Researcher: How can a binder cover exposed leucines and methionines while also satisfying the charged side chains around them? That is the problem at this site on a DUF5753 domain-containing protein from Streptomycetaceae.

The target: MDNVVGELGWGRTKLIRIESAKVRLSAADLRKLGKLYGADANDLARLHELMDAAGSTPWFAAYTDLLTAALMEYIELEAMAAQIHMANTGVLPGLLQSRSYATAVYESQPHIPDPDQAARLVEVRMKRQRVITEDGVPLRAIIGQALLHVATGGRDVLKEQLGLLAEMSELANVELRVVPFSAERAILTSGISVFDFDAEPGGDQEPSVAFTEHEGSMLLRDAELDVRRFRRLLDHLATQSLDPDESRHMITKRMEEL

The starting design, an 84-residue minibinder: SEKKRRMNRIIRNQLTDLVQHGKLTPFEQRRAIRFIASLNEDLAEEVFDRMIAEAEERGNERAARIIRSHQEAVRAAARKRRAR

Structure prediction before any mutation:
Amino acid sequence: MDNVVGELGWGRTKLIRIESAKVRLSAADLRKLGKLYGADANDLARLHELMDAAGSTPWFAAYTDLLTAALMEYIELEAMAAQIHMANTGVLPGLLQSRSYATAVYESQPHIPDPDQAARLVEVRMKRQRVITEDGVPLRAIIGQALLHVATGGRDVLKEQLGLLAEMSELANVELRVVPFSAERAILTSGISVFDFDAEPGGDQEPSVAFTEHEGSMLLRDAELDVRRFRRLLDHLATQSLDPDESRHMITKRMEEL
Amino acid sequence: SEKKRRMNRIIRNQLTDLVQHGKLTPFEQRRAIRFIASLNEDLAEEVFDRMIAEAEERGNERAARIIRSHQEAVRAAARKRRAR
Repeated sequence: MDNVVGELGWGRTKLIRIESAKVRLSAADLRKLGKLYGADANDLARLHELMDAAGSTPWFAAYTDLLTAALMEYIELEAMAAQIHMANTGVLPGLLQSRSYATAVYESQPHIPDPDQAARLVEVRMKRQRVITEDGVPLRAIIGQALLHVATGGRDVLKEQLGLLAEMSELANVELRVVPFSAERAILTSGISVFDFDAEPGGDQEPSVAFTEHEGSMLLRDAELDVRRFRRLLDHLATQSLDPDESRHMITKRMEEL
Repeated sequence: SEKKRRMNRIIRNQLTDLVQHGKLTPFEQRRAIRFIASLNEDLAEEVFDRMIAEAEERGNERAARIIRSHQEAVRAAARKRRAR
């Protein structure tokens, strides 16, 4: 019993504090305990990962006064996804927005606080896009043709935004489709995102999750039935959309008209 | 064994503190709960019981309900294994 304290090189007080979680285990102490007690190596590795995560400051920590818990989770899912699927109404996908378009979107929101807070939200939106532009997370986005015509921020802002869309649609990890005005069976009443994940080697498949956006609120939808329903909707919208090359042509043509 | 019981007690208390008082993001918290659910049945039960008690003491009924649903899923899986 008390010889365990000697084998770890700990005082009795340190052991008591660790058992009560008054002192958090270091990585070195975790390895010593695991070796002494014969703990499962996988469990120790996963616990160590959680302890490291708790010690980390995420890049959006400076913005938590402006972010809901749902939006913070959404941002993390964007970074961890093996595939992102989305369909947007109202505004173009935040992952594909220019700074000037994003600014105009926030300025169009009557409930957004002062301009300084709007600028910080724009910064968050720009930083999120690194998952697409730097990390290469696969994105499949469906947008309605009307979004190419709504002049959020004015004609110059829209022109710049459409140029960016065309450029980003050429990235190997980005598939962008437009639902044309002529589509007869393409109704979307809210924004939808579905996140798929890779299976870990030898581990369980991480379940897909969905989000919907209603009145400025993002709602996590992770019930299997809900995710299936949203996936079917996204697949259906894809059948009503132009293919990626036709979509890019429509975007470029509209941009040139501005 | 007594060594294993002490290790389980350490893991239980460290995990509970990490989830309750650590600065985990919502995603990290969900991953922590999935890890707890993957532990052996007795250890997972002890961790969830403690987390539920602490959530209820703080008046966080939503957190308690969410944790309870994960605990019940572990119990259901264990019942299926025994019934095989």

Modeller: Nothing here is measured; every structure and effect on binding is a prediction. The binder engages mainly through its first two helices. Each step is compared with the reference, the best design so far.

Researcher: Briefly, what does binder change N40->D do to binding?

Modeller: Essentially nothing, by prediction. Neither side chain makes a lasting target contact from this loop, and the starting design remains the reference.

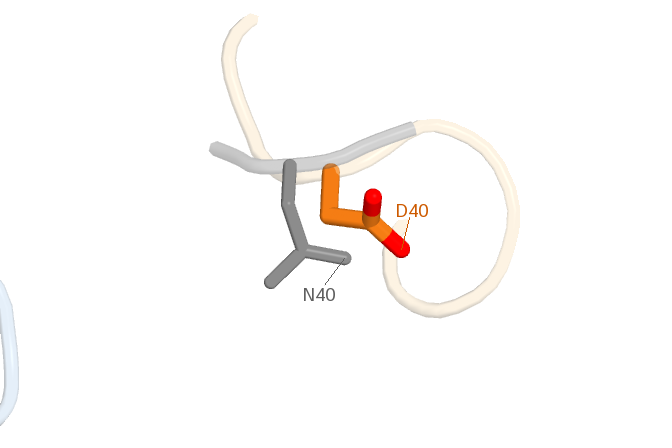
N40->D, with no target residue near enough to draw; close-ups show old side chains gray, new ones orange and target residues blue. Dashes in these pictures mark polar contacts in a single prediction; the description keeps to bonds found in a majority of the models.

Researcher: Is N13->I predicted to improve on the reference?

Modeller: No, it is a setback. Binder N13 hydrogen-bonds to the backbone of target E19. The variant cannot be placed reliably, but isoleucine's side chain cannot make that bond, which may explain the loss.

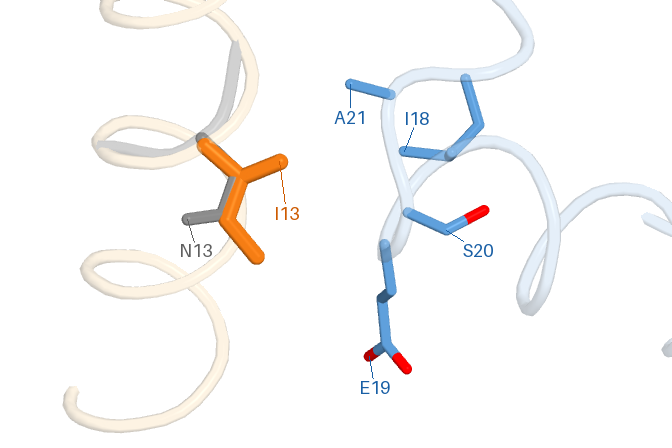
N13->I beside target I18, E19, S20 and A21.

Researcher: Do D17->G and F35->L together hold the target more firmly?

Modeller: No, far less firmly in the prediction, with no dependable pose. Binder D17 touches target A21 and forms a salt bridge with R24, while binder F35 rests against target D43, R46, L47 and L50. Glycine removes the charge and can destabilize a helix, and leucine offers less surface. Either could contribute.

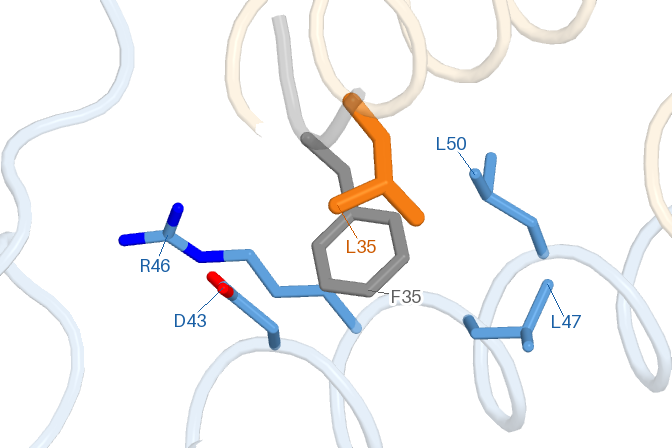
F35->L with target D43, R46, L47 and L50.

Researcher: And F35->H alone?

Modeller: It sharply impairs predicted binding. The pose is uncertain, but a smaller, polar ring probably suits target L47 and L50 less well than phenylalanine does.

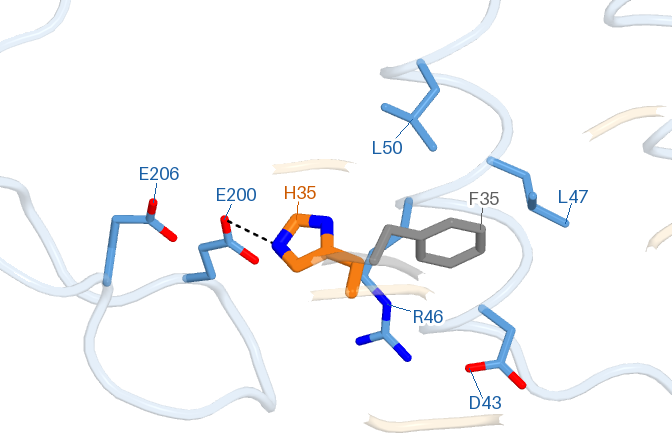
F35->H amid target D43, R46, L47 and L50.

Researcher: Would R30->Y with F35->Y be an improvement?

Modeller: No, the pair is predicted to be much worse, and its placement is unresolved. Tyrosine cannot reproduce binder R30's salt bridge to target E73, and at 35 it adds a hydroxyl near the target's leucines. Their effects cannot be separated.

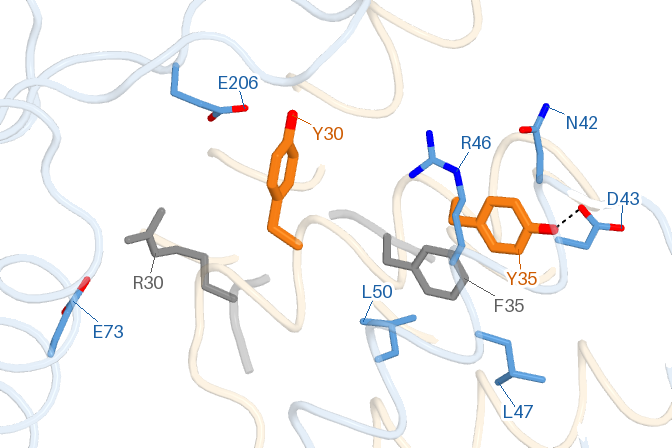
R30->Y and F35->Y with target residues including R46, L47, L50 and E73.

Researcher: Does L39->S tighten the hold?

Modeller: No, the modelled hold is looser. Binder L39, in a loop, only grazes target D43, and the variant has no trustworthy pose, so the contacts don't explain this.

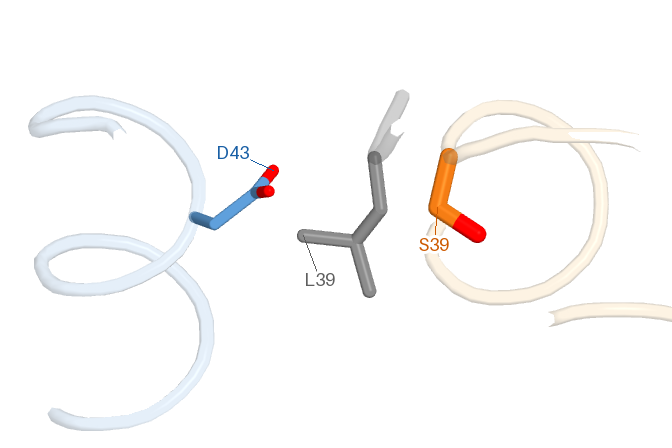
L39->S near target D43.

Researcher: What about D17->M with F27->R?

Modeller: They impair predicted binding and leave the pose in doubt. Methionine forfeits the salt bridge to target R24. Binder F27 lies against target E76, L77 and M80, with its backbone hydrogen-bonded to E76. Arginine might suit the glutamate but not its greasy neighbours, though neither change is isolated.

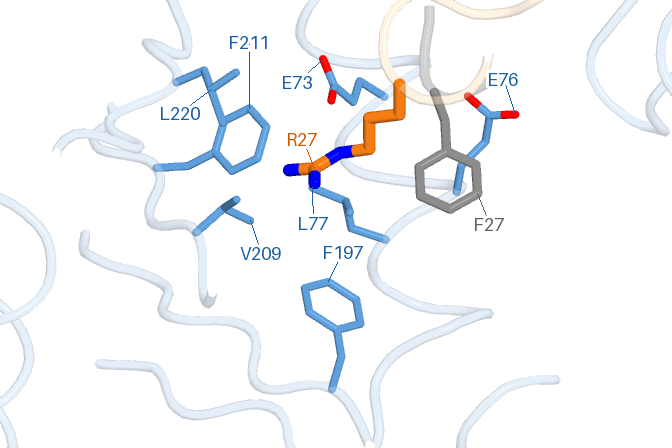
F27->R, overlaid on the reference pose, with target E73, E76, L77 and F197.

Researcher: Is L39->Y expected to beat the reference?

Modeller: No, it falls behind, without a settled pose. Both a small polar residue and a large aromatic one do worse than this leucine, which hardly meets target D43. Perhaps it supports the binder's own fold.

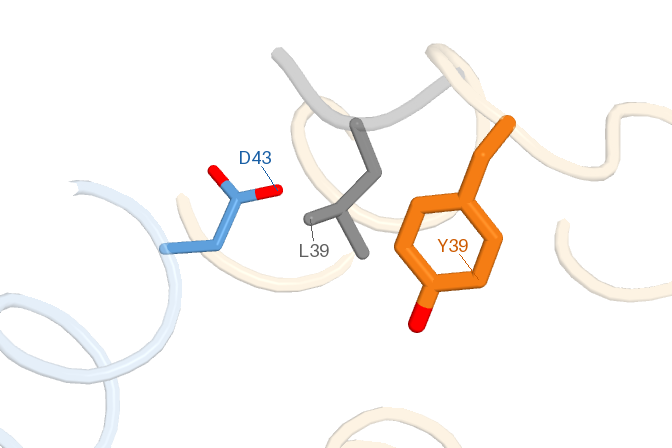
L39->Y, overlaid on the reference pose, near target D43.

Researcher: Is the target bound more firmly with I11->R and L18->V?

Modeller: No, much less firmly by prediction, and no clear pose emerges. Binder L18 covers target L50 and M51, which the shorter valine may struggle to reach. Binder I11 has no persistent target contact, but a charge there could disturb the fold, so the cause stays open.

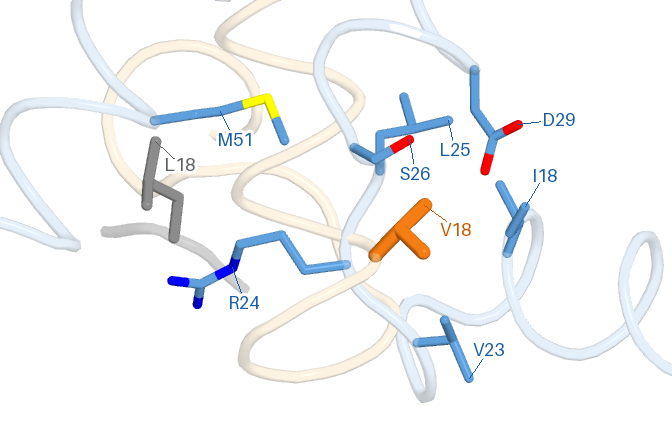
L18->V, overlaid on the reference pose, with target residues including V23, L25 and M51.

Researcher: How do L24->H and R34->E affect binding?

Modeller: They weaken it in the prediction. Binder L24 touches target A54, while binder R34 pairs with target E206 and lies against P207. The new pose is unreliable, but glutamate could repel E206, and histidine makes a nonpolar contact more polar. Either may matter.

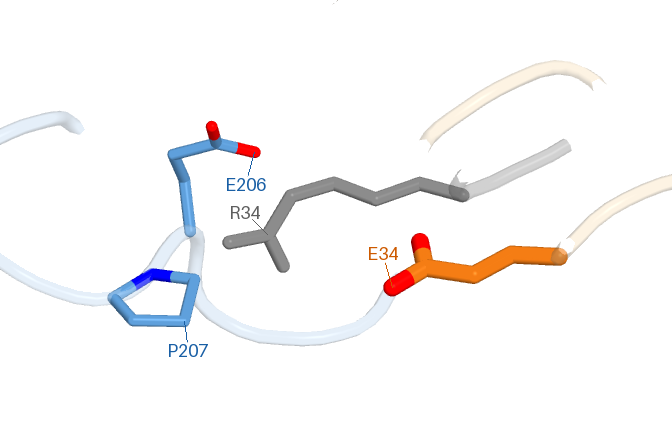
R34->E, overlaid on the reference pose, beside target E206 and P207.

Researcher: Do Q14->R and E28->F improve on the reference?

Modeller: Yes, a large predicted improvement, and both carry forward into the new reference. Like Q14, binder R14 hydrogen-bonds to the backbone of target I18 and V23, but it gives up target L25 and touches A21 and L47. Binder E28 touches target A53 and sits near the like charge of E76; F28 removes that charge and spreads across target E49, L50, A53 and M80.

Elsewhere, binder F27 gains target F197 and E206, and binder R31 gains a salt bridge to E206. Binder P26 loses target A69 and M72, and binder F35 loses target L50. Replacing repulsion with nonpolar contact is a plausible explanation, but neither change can be credited alone.

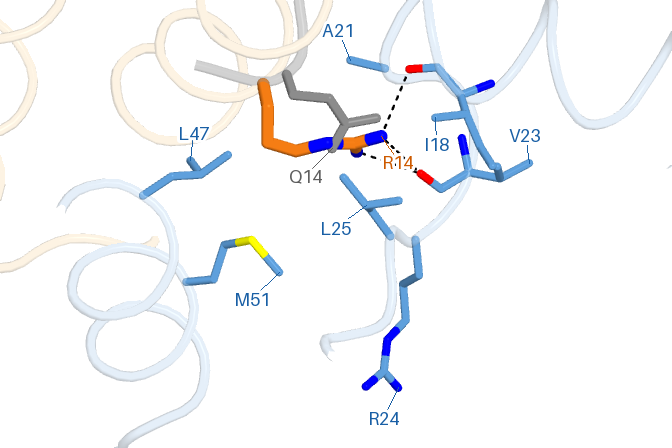
Q14->R among target I18, A21, V23, L25 and L47.

Researcher: Do I10->N and R34->N give a firmer grip?

Modeller: No, the computed grip is far weaker, with no convincing pose. Binder I10 nestles against target E19 and L33, and binder R34 now forms salt bridges with target E200 and E206. Asparagine supplies neither the greasy surface nor the charge, so both losses may count.

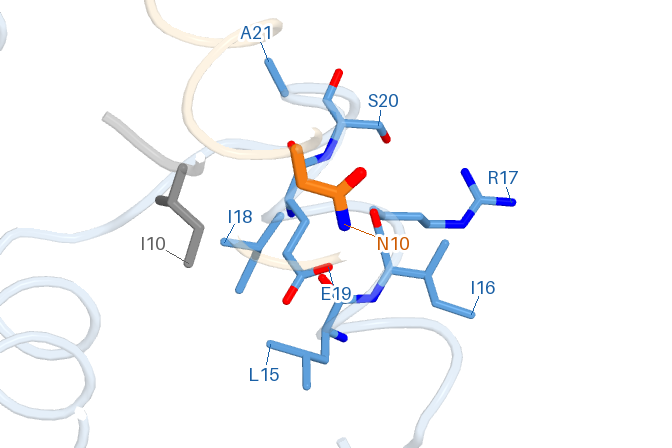
I10->N, overlaid on the reference pose, near target L15, I18 and E19.

Researcher: And F35->L by itself?

Modeller: It impairs predicted binding. In this reference, binder F35 contacts target D43, R46 and L47, whereas leucine keeps only R46. Together with the histidine result, this suggests a need for both breadth and nonpolar character.

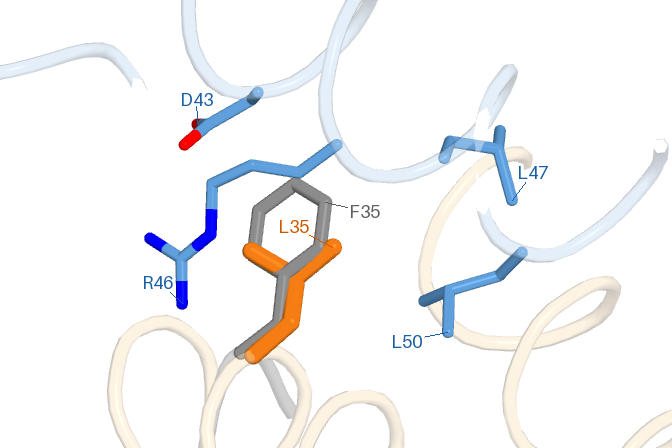
F35->L beside target D43, R46, L47 and L50.

Researcher: Is R31->P with F35->Y an advance?

Modeller: No, it is a large predicted setback, and the pose is undetermined. Binder R31 forms salt bridges with target E49, E200 and E206. Proline removes that charge and tends to break helices. Tyrosine alters the ring facing target L47, but again has a companion change, so its own cost is unknown.

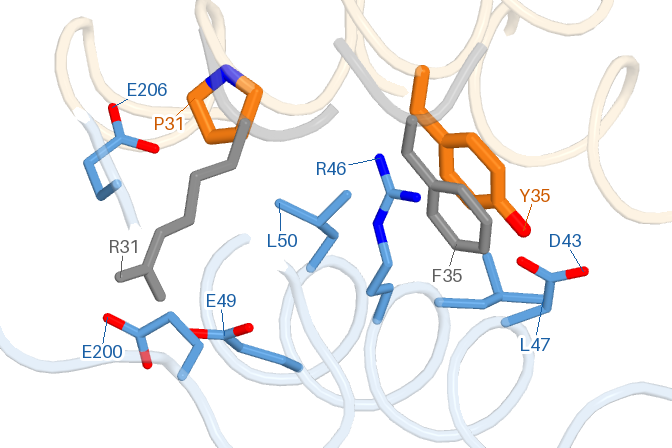
R31->P and F35->Y with target R46, L47, E49, E200 and E206.

Researcher: Does R14->L leave the target more firmly bound?

Modeller: Yes, more firmly in the prediction, and this becomes the reference. Leucine surrenders arginine's hydrogen bonds to the backbone of target I18 and V23, and its contact with A21. It keeps target L47 and adds L30 and M51. Filling this hydrophobic recess apparently outweighs those bonds, perhaps partly because no charge has to shed its water.

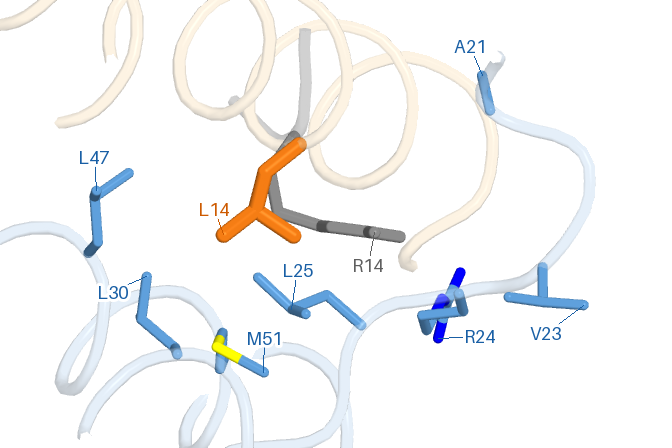
R14->L among target A21, V23, L30, L47 and M51.

Researcher: What does R31->S do to binding?

Modeller: It greatly impairs predicted binding. The salt bridges to target E49, E200 and E206 give way to a backbone hydrogen bond with target R46. Binder P26 shifts from target E73 to A69 and M72, and binder F27 trades target F197 and E206 for L77. Arginine's reach and charge seem to anchor the second helix among these acids.

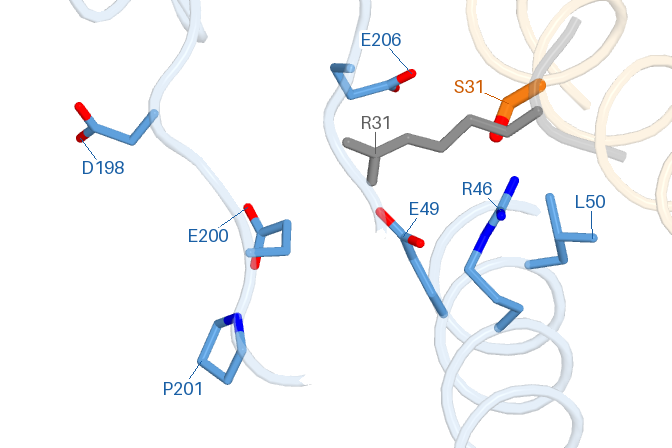
R31->S with target R46, E49, E200 and E206.

Researcher: Which design is best overall?

Modeller: The one carrying Q14->L, reached by way of arginine, and E28->F. It is predicted to bind far better than the start, with a confidently modelled interface.

Its sequence: SEKKRRMNRIIRNLLTDLVQHGKLTPFFQRRAIRFIASLNEDLAEEVFDRMIAEAEERGNERAARIIRSHQEAVRAAARKRRAR

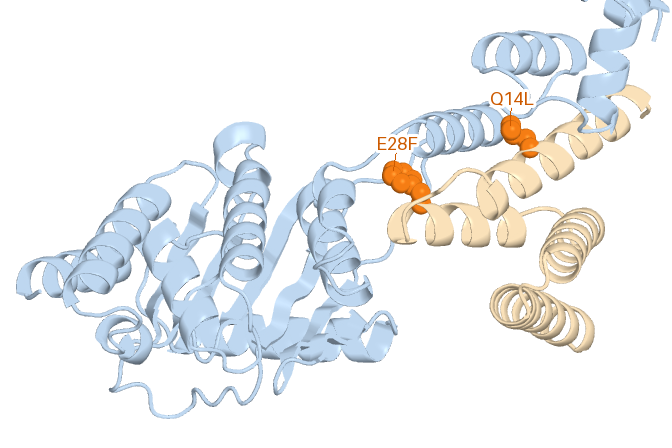
The final complex, with target pale blue, binder pale orange and side chains that differ from the start as orange spheres.

Researcher: What does this target want from a binder?

Modeller: The predictions favor a nonpolar centre with matched polar partners around it. The clearest evidence, from single changes, supports binder L14 against target L30, L47 and M51; binder F35 against target D43, R46 and L47; binder R31 among target E49, E200 and E206; and binder N13 bonding to target E19's backbone.

Paired changes give weaker support to nonpolar binder I10, L18, L24, F27 and F28, to binder D17 opposite target R24, and to binder R30 and R34 facing target E73 and E206.

The predictions disfavor leucine or histidine at binder position 35, serine at 31, isoleucine at 13, and serine or tyrosine at 39. More tentatively, they argue against acids at 28 or 34, where the target already presents negative charge.